The target is a DUF86 domain-containing protein from Coriobacteriia: MNAKRDDLSRLQEIHDIILQTKRQLRALEFTRSRFCDPDNDEDDLIAEGIMNRVLRVTEEVGRLSDEVSQRYGFEKHAVLGVRNRLAHAYGDVDREIIWAVIEHDFDELLASCALYCEDNGLDLE

The starting binder is an antibody Fv: VH: QVQLQESGPGLVKPSETLSLTCTVSGFSVTEHALHWVRQAPGKGLEWLGVIEYGIMEYYNTPFTSRLTISVDTSKNQFSLKLSSVTAADTAVYYCARSHVTVIDHWGQGTLVTVSS VL: EIVLTQSPDFQSVTPKEKVTITCRASQSVNIFLHWYQQKPDQSPKLLIKHADRLESGIPSRFSGSGSGTDFTLTINSLEAEDAATYYCQQSKYFPWTFGQGTKLEIK

A model of the two together, with the target as the first chain:
């Protein structure tokens, strides 16, 4: 089993989703209010897409090896809590909580990814 | 190379609005989170707030009612407006950028004095 | 709000000696603690990021350690040019906060 290789693939996915999501939020000027309280079908569909991005990130973080998670500060238990709320609250999810993940936790994840890359001589681009 | 430079009036009267602009070069104001930090004479550093274009903004608690940070993408600048100033707002004001979670570049700072 | 308490507030030190500055956070900031140097009439300069990562261009006599609530900046052989005020800063929680500063003077 190549656990180190699996971790790298997951970190690459985490990094790419976060950067793509930030780029798309900027391009669309998609605000907290449009996410939390959409007033048209297009914004409602985009908000569902953004929630899926958060779910995918939390799934990949949850699958990182314990070694990488502990060494680089990936907080798997807090991340698993968000994923469980998404899975159990289908249709009734608290969008303010999800938006807070985007505003803050994404940057922590990017920093942790960068520390892994520094230690291993890698570049996730 | 990355540079940030503050500009604006050095003297502001009490109760008026302090307005500063930070002109950046070597990066776009849309690529990094952008911060304002101040330092009263002889005192420590005080974080005022942050803007990340198209993503978020956050203001330190004492300033939520009087502080606005905004971005001008066409001029590659960001700005601070602080309303209803008093002598307690006299400080050197720094603009800064962060890379992800770390402030890595600072402007040179500009002294703003609030006085009648 | 996360309070960062530095120790000492002030220290007068002899060149070539080892200097240790501590920073204690009121709750865990994980690795999101950074150190800055500010010389008189200058802007702060990043020294150490993420507790223990030396910033490019910073002399190797500077090092950092710690995680969670307790952090240390070390200058292993003090030089005259290191006379400055040193700040720790956390970026785990908004609002971001600075320690009160530690002023080092050369004897």
């Amino acid at each position: 089993m190549n656990a180190k290789r699996d971790d790298l693939s997951r970190l690459q996915e985490i990094h790419d989703i976060i950067l793509q999501t930030k780029r798309q939020l900027r391009a669309l000027e998609f605000t907290r209010s449009r996410f939390c309280d959409p007033d048209n079908d297009e914004d409602d569909l985009i908000a569902e897409g953004i929630m899926n991005r958060v779910l995918r990130v939390t799934e990949e973080v949850g699958r990182l090896s314990d070694e990488v998670s502990q060494r680089y500060g990936f907080e798997k238990h807090a991340v698993l809590g968000v994923r469980n709320r998404l899975a159990h609250a289908y249709g009734d999810v608290d969008r303010e909580i999800i938006w807070a993940v985007i505003e803050h936790d994404f940057d922590e994840l990017l920093a942790s990814c960068a520390l892994y890359c520094e230690d291993n001589g890698l570049d996730l681009e | 190379q990355v540079q940030l430079q503050e500009s604006g009036p050095g003297l502001v009267k009490p109760s008026e609005t302090l307005s500063l602009t930070c002109t950046v070069s070597g990066f776009s104001v849309t690529e990094h989170a952008l911060h304002w930090v101040r330092q009263a004479p002889g005192k420590g550093l005080e974080w005022l707030g942050v803007i990340e274009y198209g993503i978020m903004e956050y203001y330190n608690t004492p300033f939520t009612s009087r502080l606005t940070i905004s971005v001008d993408t066409s001029k590659n600048q960001f700005s601070l407006k602080l309303s209803s100033v008093t002598a307690a707002d006299t400080a050197v004001y720094y603009c800064a950028r962060s890379h992800v979670t770390v402030i890595d570049h600072w402007g040179q700072g500009t002294l703003v004095t609030v006085s009648s | 709000e996360i309070v960062l308490t530095q120790s000492p507030d002030f220290q007068s030190v002899t060149p070539k000696e080892k200097v240790t500055i501590t920073c204690r956070a009121s709750q865990s900031v994980n690795i999101f603690l950074h150190w800055y140097q500010q010389k008189p009439d200058q802007s702060p300069k990043l020294l150490i990021k993420h507790a223990d990562r030396l910033e490019s261009g910073i002399p190797s006599r500077f090092s950092g350690s710690g995680s969670g609530t307790d952090f240390t900046l070390t200058i292993n052989s003090l030089e005259a040019e290191d006379a400055a005020t040193y700040y720790c800063q956390q970026s785990k929680y908004f609002p971001w906060t600075f320690g009160q500063g530690t002023k080092l003077e050369i004897k």

Binder residues carry the prefix H: (heavy chain) or L: (light chain), and target residues have none. Numbering is sequential along each chain rather than by an antibody scheme. All structures and outcomes here come from computation, not from measurement.

The site is largely helical and rich in acidic residues. In the starting design, CDR-H2 lies against K22, L25, R26 and E103, while CDR-H3 rests on D107, E108, L110 and A111. The light chain meets E75, H104, E108, L115, E118 and D119.

## Variant 1: H:T30I and H:Y58L

H:T30 in CDR-H1 makes a backbone hydrogen bond to R26, while H:Y58 in CDR-H2 has no stable contact with the target. Together, H:T30I and H:Y58L are expected to raise affinity, and both are carried forward. H:I30 keeps the hydrogen bond and H:L58 only grazes E103, so the contacts do not explain the gain.

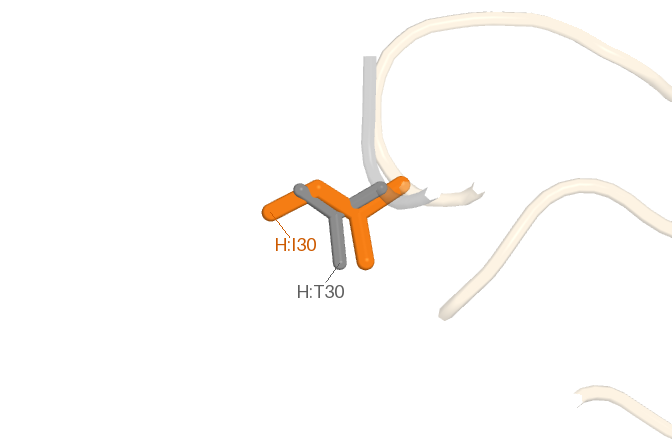
H:T30I, with the old side chain gray and the new one orange; target residues, blue in close-ups, are too distant to be drawn here. In every panel, a dashed line is a polar contact in that particular model; the text goes by what most predictions agree on, which may be fewer bonds.

## Variant 2: H:T101M and L:R53Y

H:T101 in CDR-H3 sits against D107, E108 and A111. L:R53 in CDR-L2 lies on L115 and forms salt bridges with E118 and D119. Set against the running best, this variant is predicted to be a much weaker binder. No reliable binding arrangement emerges. Tyrosine cannot replace the arginine's charge, and methionine may crowd the helix, but their effects cannot be separated.

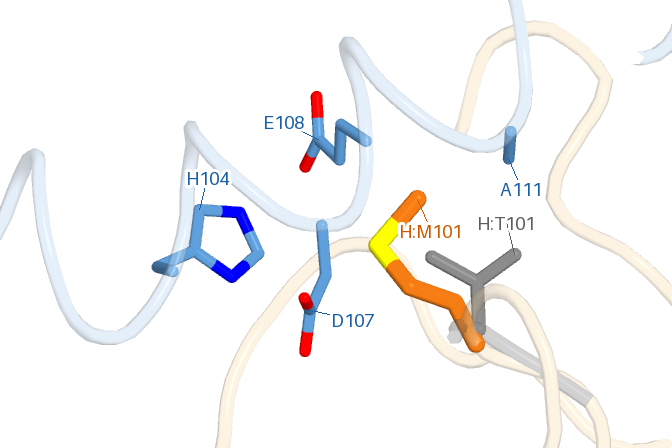
H:T101M overlaid on the earlier design's pose, with H104, D107, E108 and A111.

## Variant 3: H:E52K and H:G54N

In CDR-H2, H:E52 forms salt bridges with K22 and R26 but lies near the like-charged D107, and H:G54 brushes L25, R26 and F30. The modelled interaction loses strength against the running best.

H:K52 pairs with D107 and hydrogen bonds to the E103 backbone, and H:N54 meets T31. H:I55 gains E103 but loses K22, L:I31 reaches G73, and H:I30 loses its bond to R26. The new contacts apparently fail to repay those given up at K22 and R26.

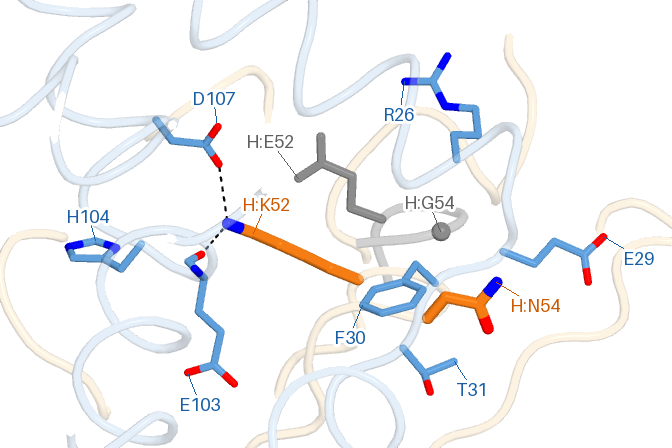
H:E52K and H:G54N, with R26, T31, E103 and D107 among the target residues shown.

## Variant 4: H:I55K and L:Y93E

H:I55 in CDR-H2 nestles against K22, L25 and R26, whereas L:Y93 in CDR-L3 makes no consistent contact. Calculations indicate that H:I55K with L:Y93E strongly disfavors complex formation. The new contacts cannot be assigned with confidence. Repulsion is plausible on both sides, since lysine is introduced beside two basic residues and glutamate adds negative charge to a chain facing an acidic surface.

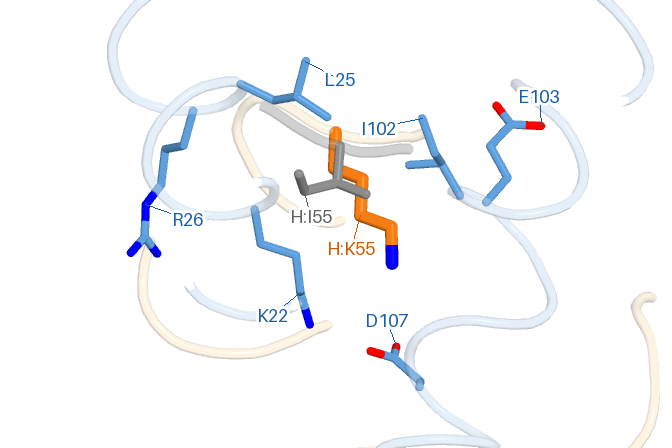
H:I55K with K22, L25, R26, I102, E103 and D107.

## Variant 5: H:T101R and L:K92V

H:T101 touches D107, E108 and A111, and L:K92 in CDR-L3 forms salt bridges with E75 and E108. The two edits are expected to lower affinity sharply, and the binder's placement becomes uncertain. Valine cannot form the lysine's salt bridges. Arginine suits the nearby acids in charge, but it may be too large for the threonine's space.

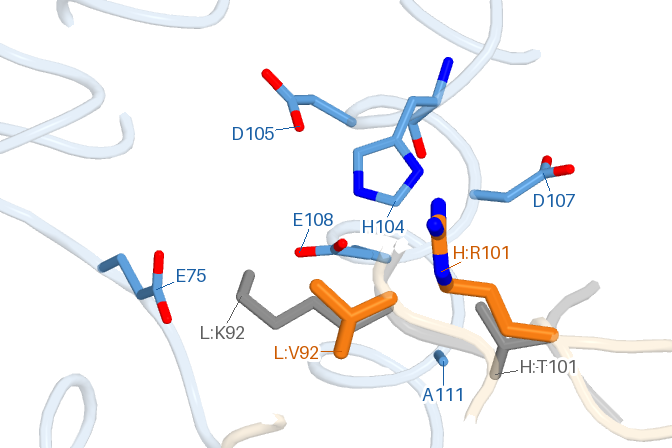
H:T101R and L:K92V overlaid on the earlier design's pose, near E75, H104, D107, E108 and A111.

## Variant 6: H:L58K and L:F94L

H:L58 grazes E103, and L:F94 in CDR-L3 leans on H104. This variant is predicted to bind about as well as the running best, and neither edit is kept. H:K58 forms a salt bridge with E103, and L:L94 retains the H104 contact. A peripheral salt bridge may add little because water competes for both charges, although the edits could also offset each other.

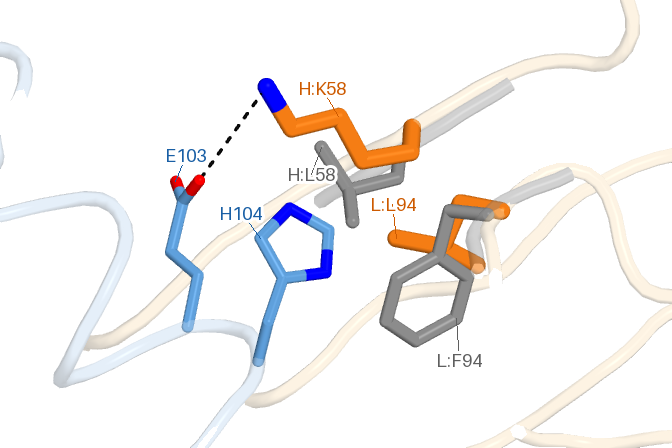
L:F94L and H:L58K with E103 and H104.

## Variant 7: H:I55R and H:M56D

H:I55 contacts K22, L25 and R26, and its neighbor H:M56 rests on E103. The computed interaction loses a great deal of strength against the running best, leaving no dependable model of the complex. Each edit replaces a hydrophobic side chain with a charge of the same sign as its target neighbors, which probably trades packing for repulsion.

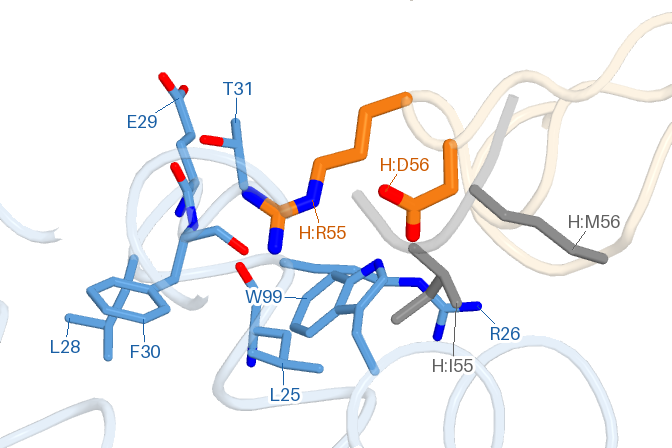
H:I55R and H:M56D overlaid on the earlier design's pose, near L25, R26, E29, F30 and W99.

## Variant 8: L:S91Q and L:K92N

L:S91 in CDR-L3 has no lasting target contact, while L:K92 pairs with E75 and E108. Calculations indicate that the edits heavily disfavor complex formation. The bound geometry is unresolved. As in variant 5, removing the positive charge beside two glutamates is a likely cause, though the larger glutamine could also disturb the loop.

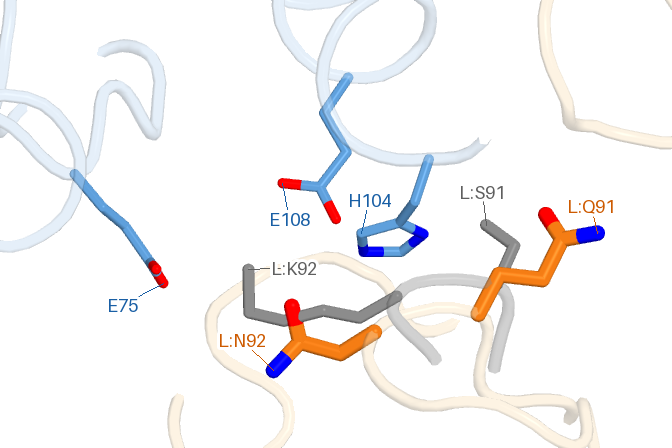
L:K92N and L:S91Q overlaid on the earlier design's pose, with E75, H104 and E108.

## Variant 9: H:I30L and H:G54A

H:I30 makes the backbone hydrogen bond to R26, and H:G54 has only glancing contact with L25, R26 and F30. H:I30L with H:G54A is expected to raise affinity, and this variant becomes the running best.

H:L30 keeps the bond, and H:A54 packs against E29. Elsewhere, H:I55 gains a backbone hydrogen bond to W99 and L:K92 settles against E108. The added methyl group may help seat CDR-H2, but neither edit can be credited alone.

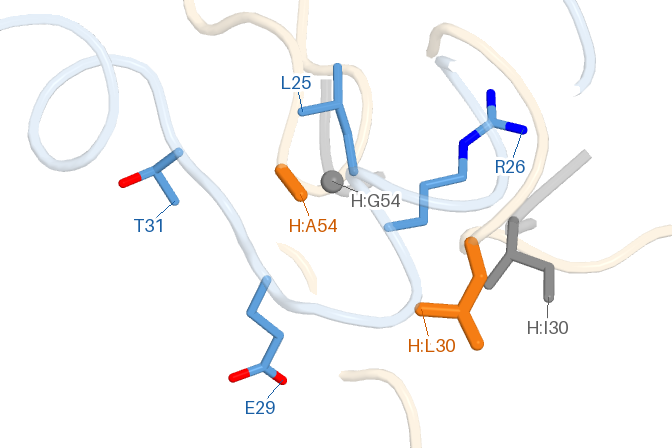
H:G54A and H:I30L with L25, R26, E29 and T31.

## Variant 10: H:Y53Q and H:I55Y

H:Y53 in CDR-H2 now lies against R26 and E29 and hydrogen bonds to E29. H:I55 contacts K22, L25 and R26 and has its backbone bond to W99. Set against the running best, this variant is a weaker binder in the prediction.

H:Q53 holds no stable contact. H:Y55 keeps the backbone bond, hydrogen bonds to K22 and lies against K22, W99 and I102. The loss of packing on L25, R26 and E29 probably outweighs these additions.

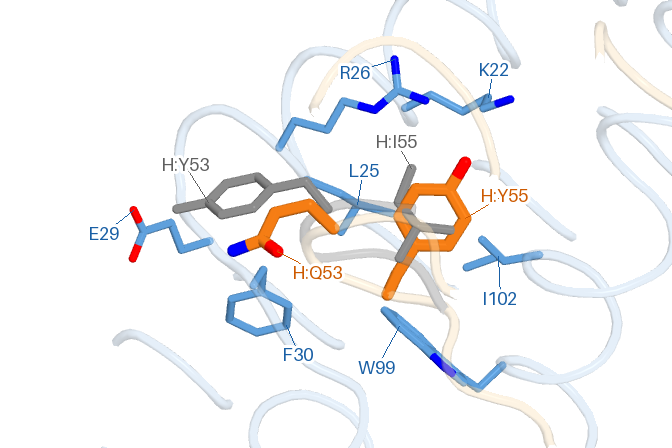
H:I55Y and H:Y53Q near K22, L25, R26, E29, W99 and I102.

## Variant 11: H:V100R and L:F32Y

H:V100 in CDR-H3 sits on D107, L110 and A111, and L:F32 in CDR-L1 lies against E108. The predicted interaction falls far below the strength of the running best, and no trustworthy pose is found. The nonpolar patch at L110 and A111 probably accommodates a long, charged arginine poorly, even with D107 nearby. The tyrosine hydroxyl may also contribute.

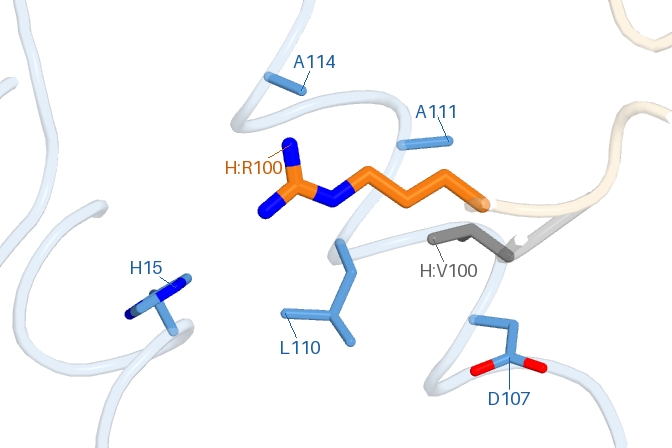
H:V100R with target residues H15, D107, L110, A111 and A114.

## Variant 12: L:N30Q and L:R53I

L:N30 in CDR-L1 hydrogen bonds to E75, and L:R53 engages L115, E118 and D119. Calculations indicate that this pair strongly disfavors complex formation. Its contacts remain undetermined. Isoleucine could suit L115 but cannot pair with the two acids, which may account for the loss. The longer glutamine might also misplace the amide that meets E75.

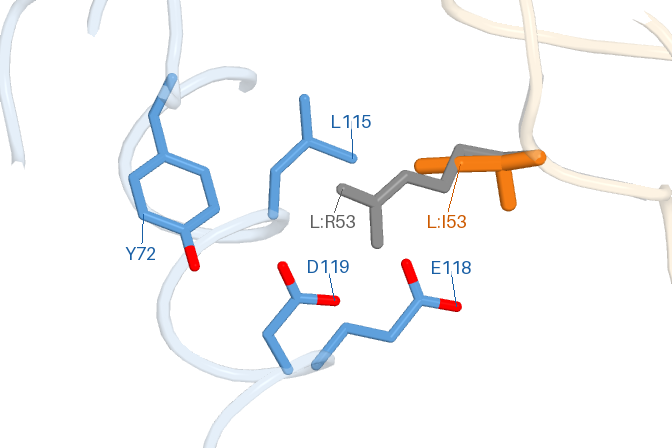
L:R53I overlaid on the earlier design's pose, with Y72, L115, E118 and D119.

## Variant 13: H:T101Y and L:N30Y

H:T101 fits against D107, E108 and A111, and L:N30 bonds to E75. Tyrosine at both positions is expected to lower affinity greatly. The binder cannot be placed reliably. Both edits put a bulky ring where a small polar residue meets the target, so crowding is a reasonable inference.

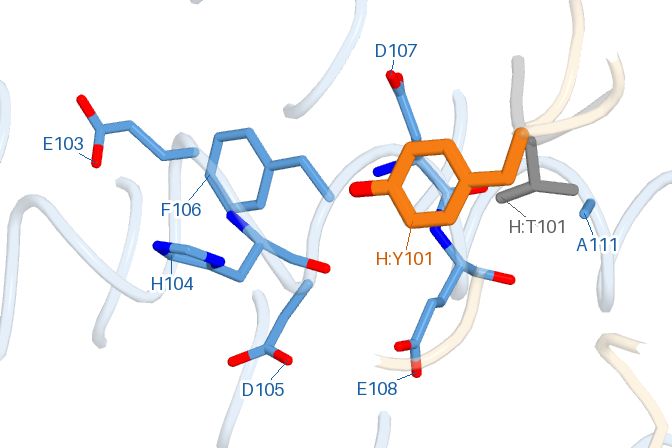
H:T101Y overlaid on the earlier design's pose, near E103, H104, D107, E108 and A111.

## Variant 14: H:V100L and L:S91T

H:V100 contacts D107, L110 and A111, and L:S91 now just reaches E108. This variant is predicted to be a stronger binder than the running best, and it takes that place. H:L100 lies on L110 and A111 without the D107 contact, while L:T91 has no persistent partner. Leucine may fit the nonpolar patch better, though an indirect effect of the threonine cannot be excluded.

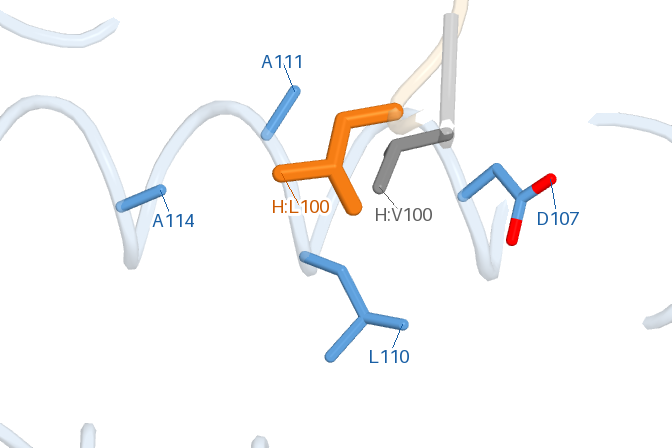
H:V100L with D107, L110, A111 and A114.

## Variant 15: H:A54G and L:F94Y

H:A54 rests on E29, and L:F94 on H104. The modelled interaction roughly keeps the strength of the running best, and the edits are not carried forward.

L:Y94 stays on H104, and H:G54 again brushes L25, R26 and F30. H:Y53 exchanges its E29 contacts for a backbone hydrogen bond to R26, and H:I55 loses its bond to W99. The contacts that accompany alanine therefore seem dispensable, unless L:Y94 compensates for them.

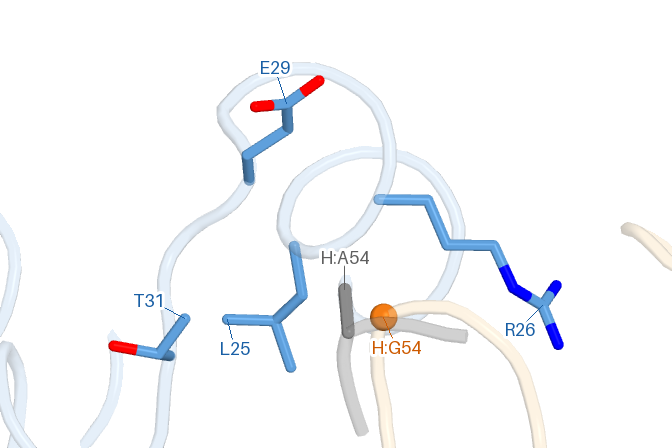
H:A54G with L25, R26, E29 and T31.

## Variant 16: H:A54S and L:R53P

H:A54 touches E29, while L:R53 lies across L115 and pairs with E118 and D119. Calculations indicate that the edits greatly disfavor complex formation, and they yield no credible bound structure. Serine is a modest change, whereas proline removes the salt bridges and may distort CDR-L2. Proline is thus the likelier cause, although it is not tested alone.

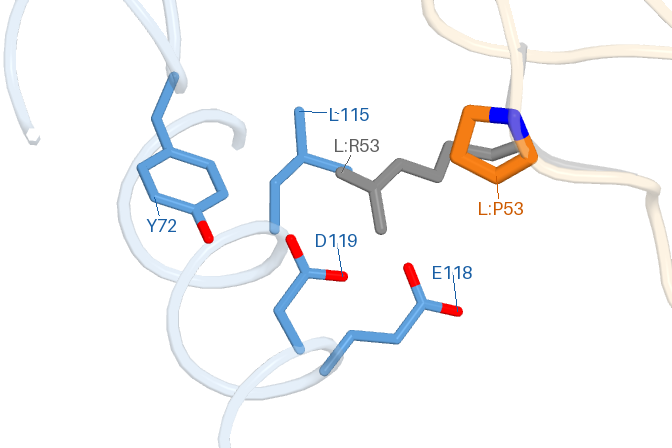
L:R53P overlaid on the earlier design's pose, with Y72, L115, E118 and D119.

## The final design

The best design overall is variant 14: VH: QVQLQESGPGLVKPSETLSLTCTVSGFSVLEHALHWVRQAPGKGLEWLGVIEYAIMELYNTPFTSRLTISVDTSKNQFSLKLSSVTAADTAVYYCARSHLTVIDHWGQGTLVTVSS VL: EIVLTQSPDFQSVTPKEKVTITCRASQSVNIFLHWYQQKPDQSPKLLIKHADRLESGIPSRFSGSGSGTDFTLTINSLEAEDAATYYCQQTKYFPWTFGQGTKLEIK

It differs from the start by H:T30L, H:G54A, H:Y58L, H:V100L and L:S91T. It is predicted to bind far better than the start, and its interface is modelled with confidence.

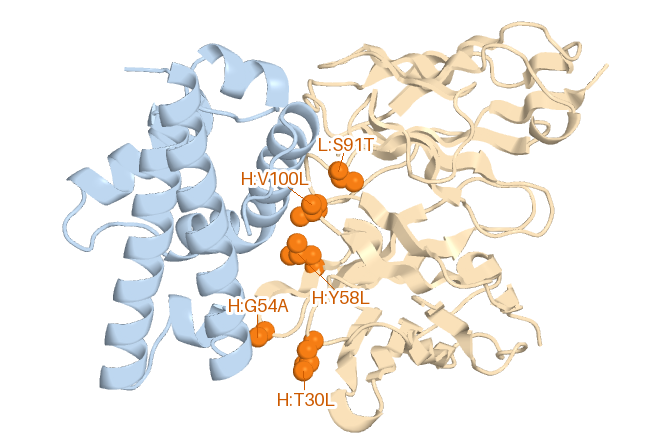
The final complex, with the target pale blue, the binder pale orange and side chains that differ from the start as orange spheres.

## What the target wants from a binder

Because the edits come in pairs, preferences at single positions are inferences. The predictions favor matching charge locally, with L:R53 facing E118 and D119, L:K92 facing E75 and E108, and H:E52 facing K22 and R26. Every variant that removes one of these charges fares worse.

Alongside these salt bridges, the predictions favor aliphatic packing, with H:I55 against K22, L25 and R26 and H:L100 on L110 and A111. They also favor keeping small polar residues at H:T101, beside D107 and E108, and at L:N30, beside E75. H:Y53, H:M56, L:F32 and L:H50 supply further packing. Alanine or glycine suits H:54, while H:58 and L:94 appear tolerant of the substitutions tried.

The edits to avoid, by these predictions, are those that remove any of the three charges, put a basic or aromatic residue at H:55, an acid at H:56 or arginine at H:100, or add bulk at H:101 or L:30.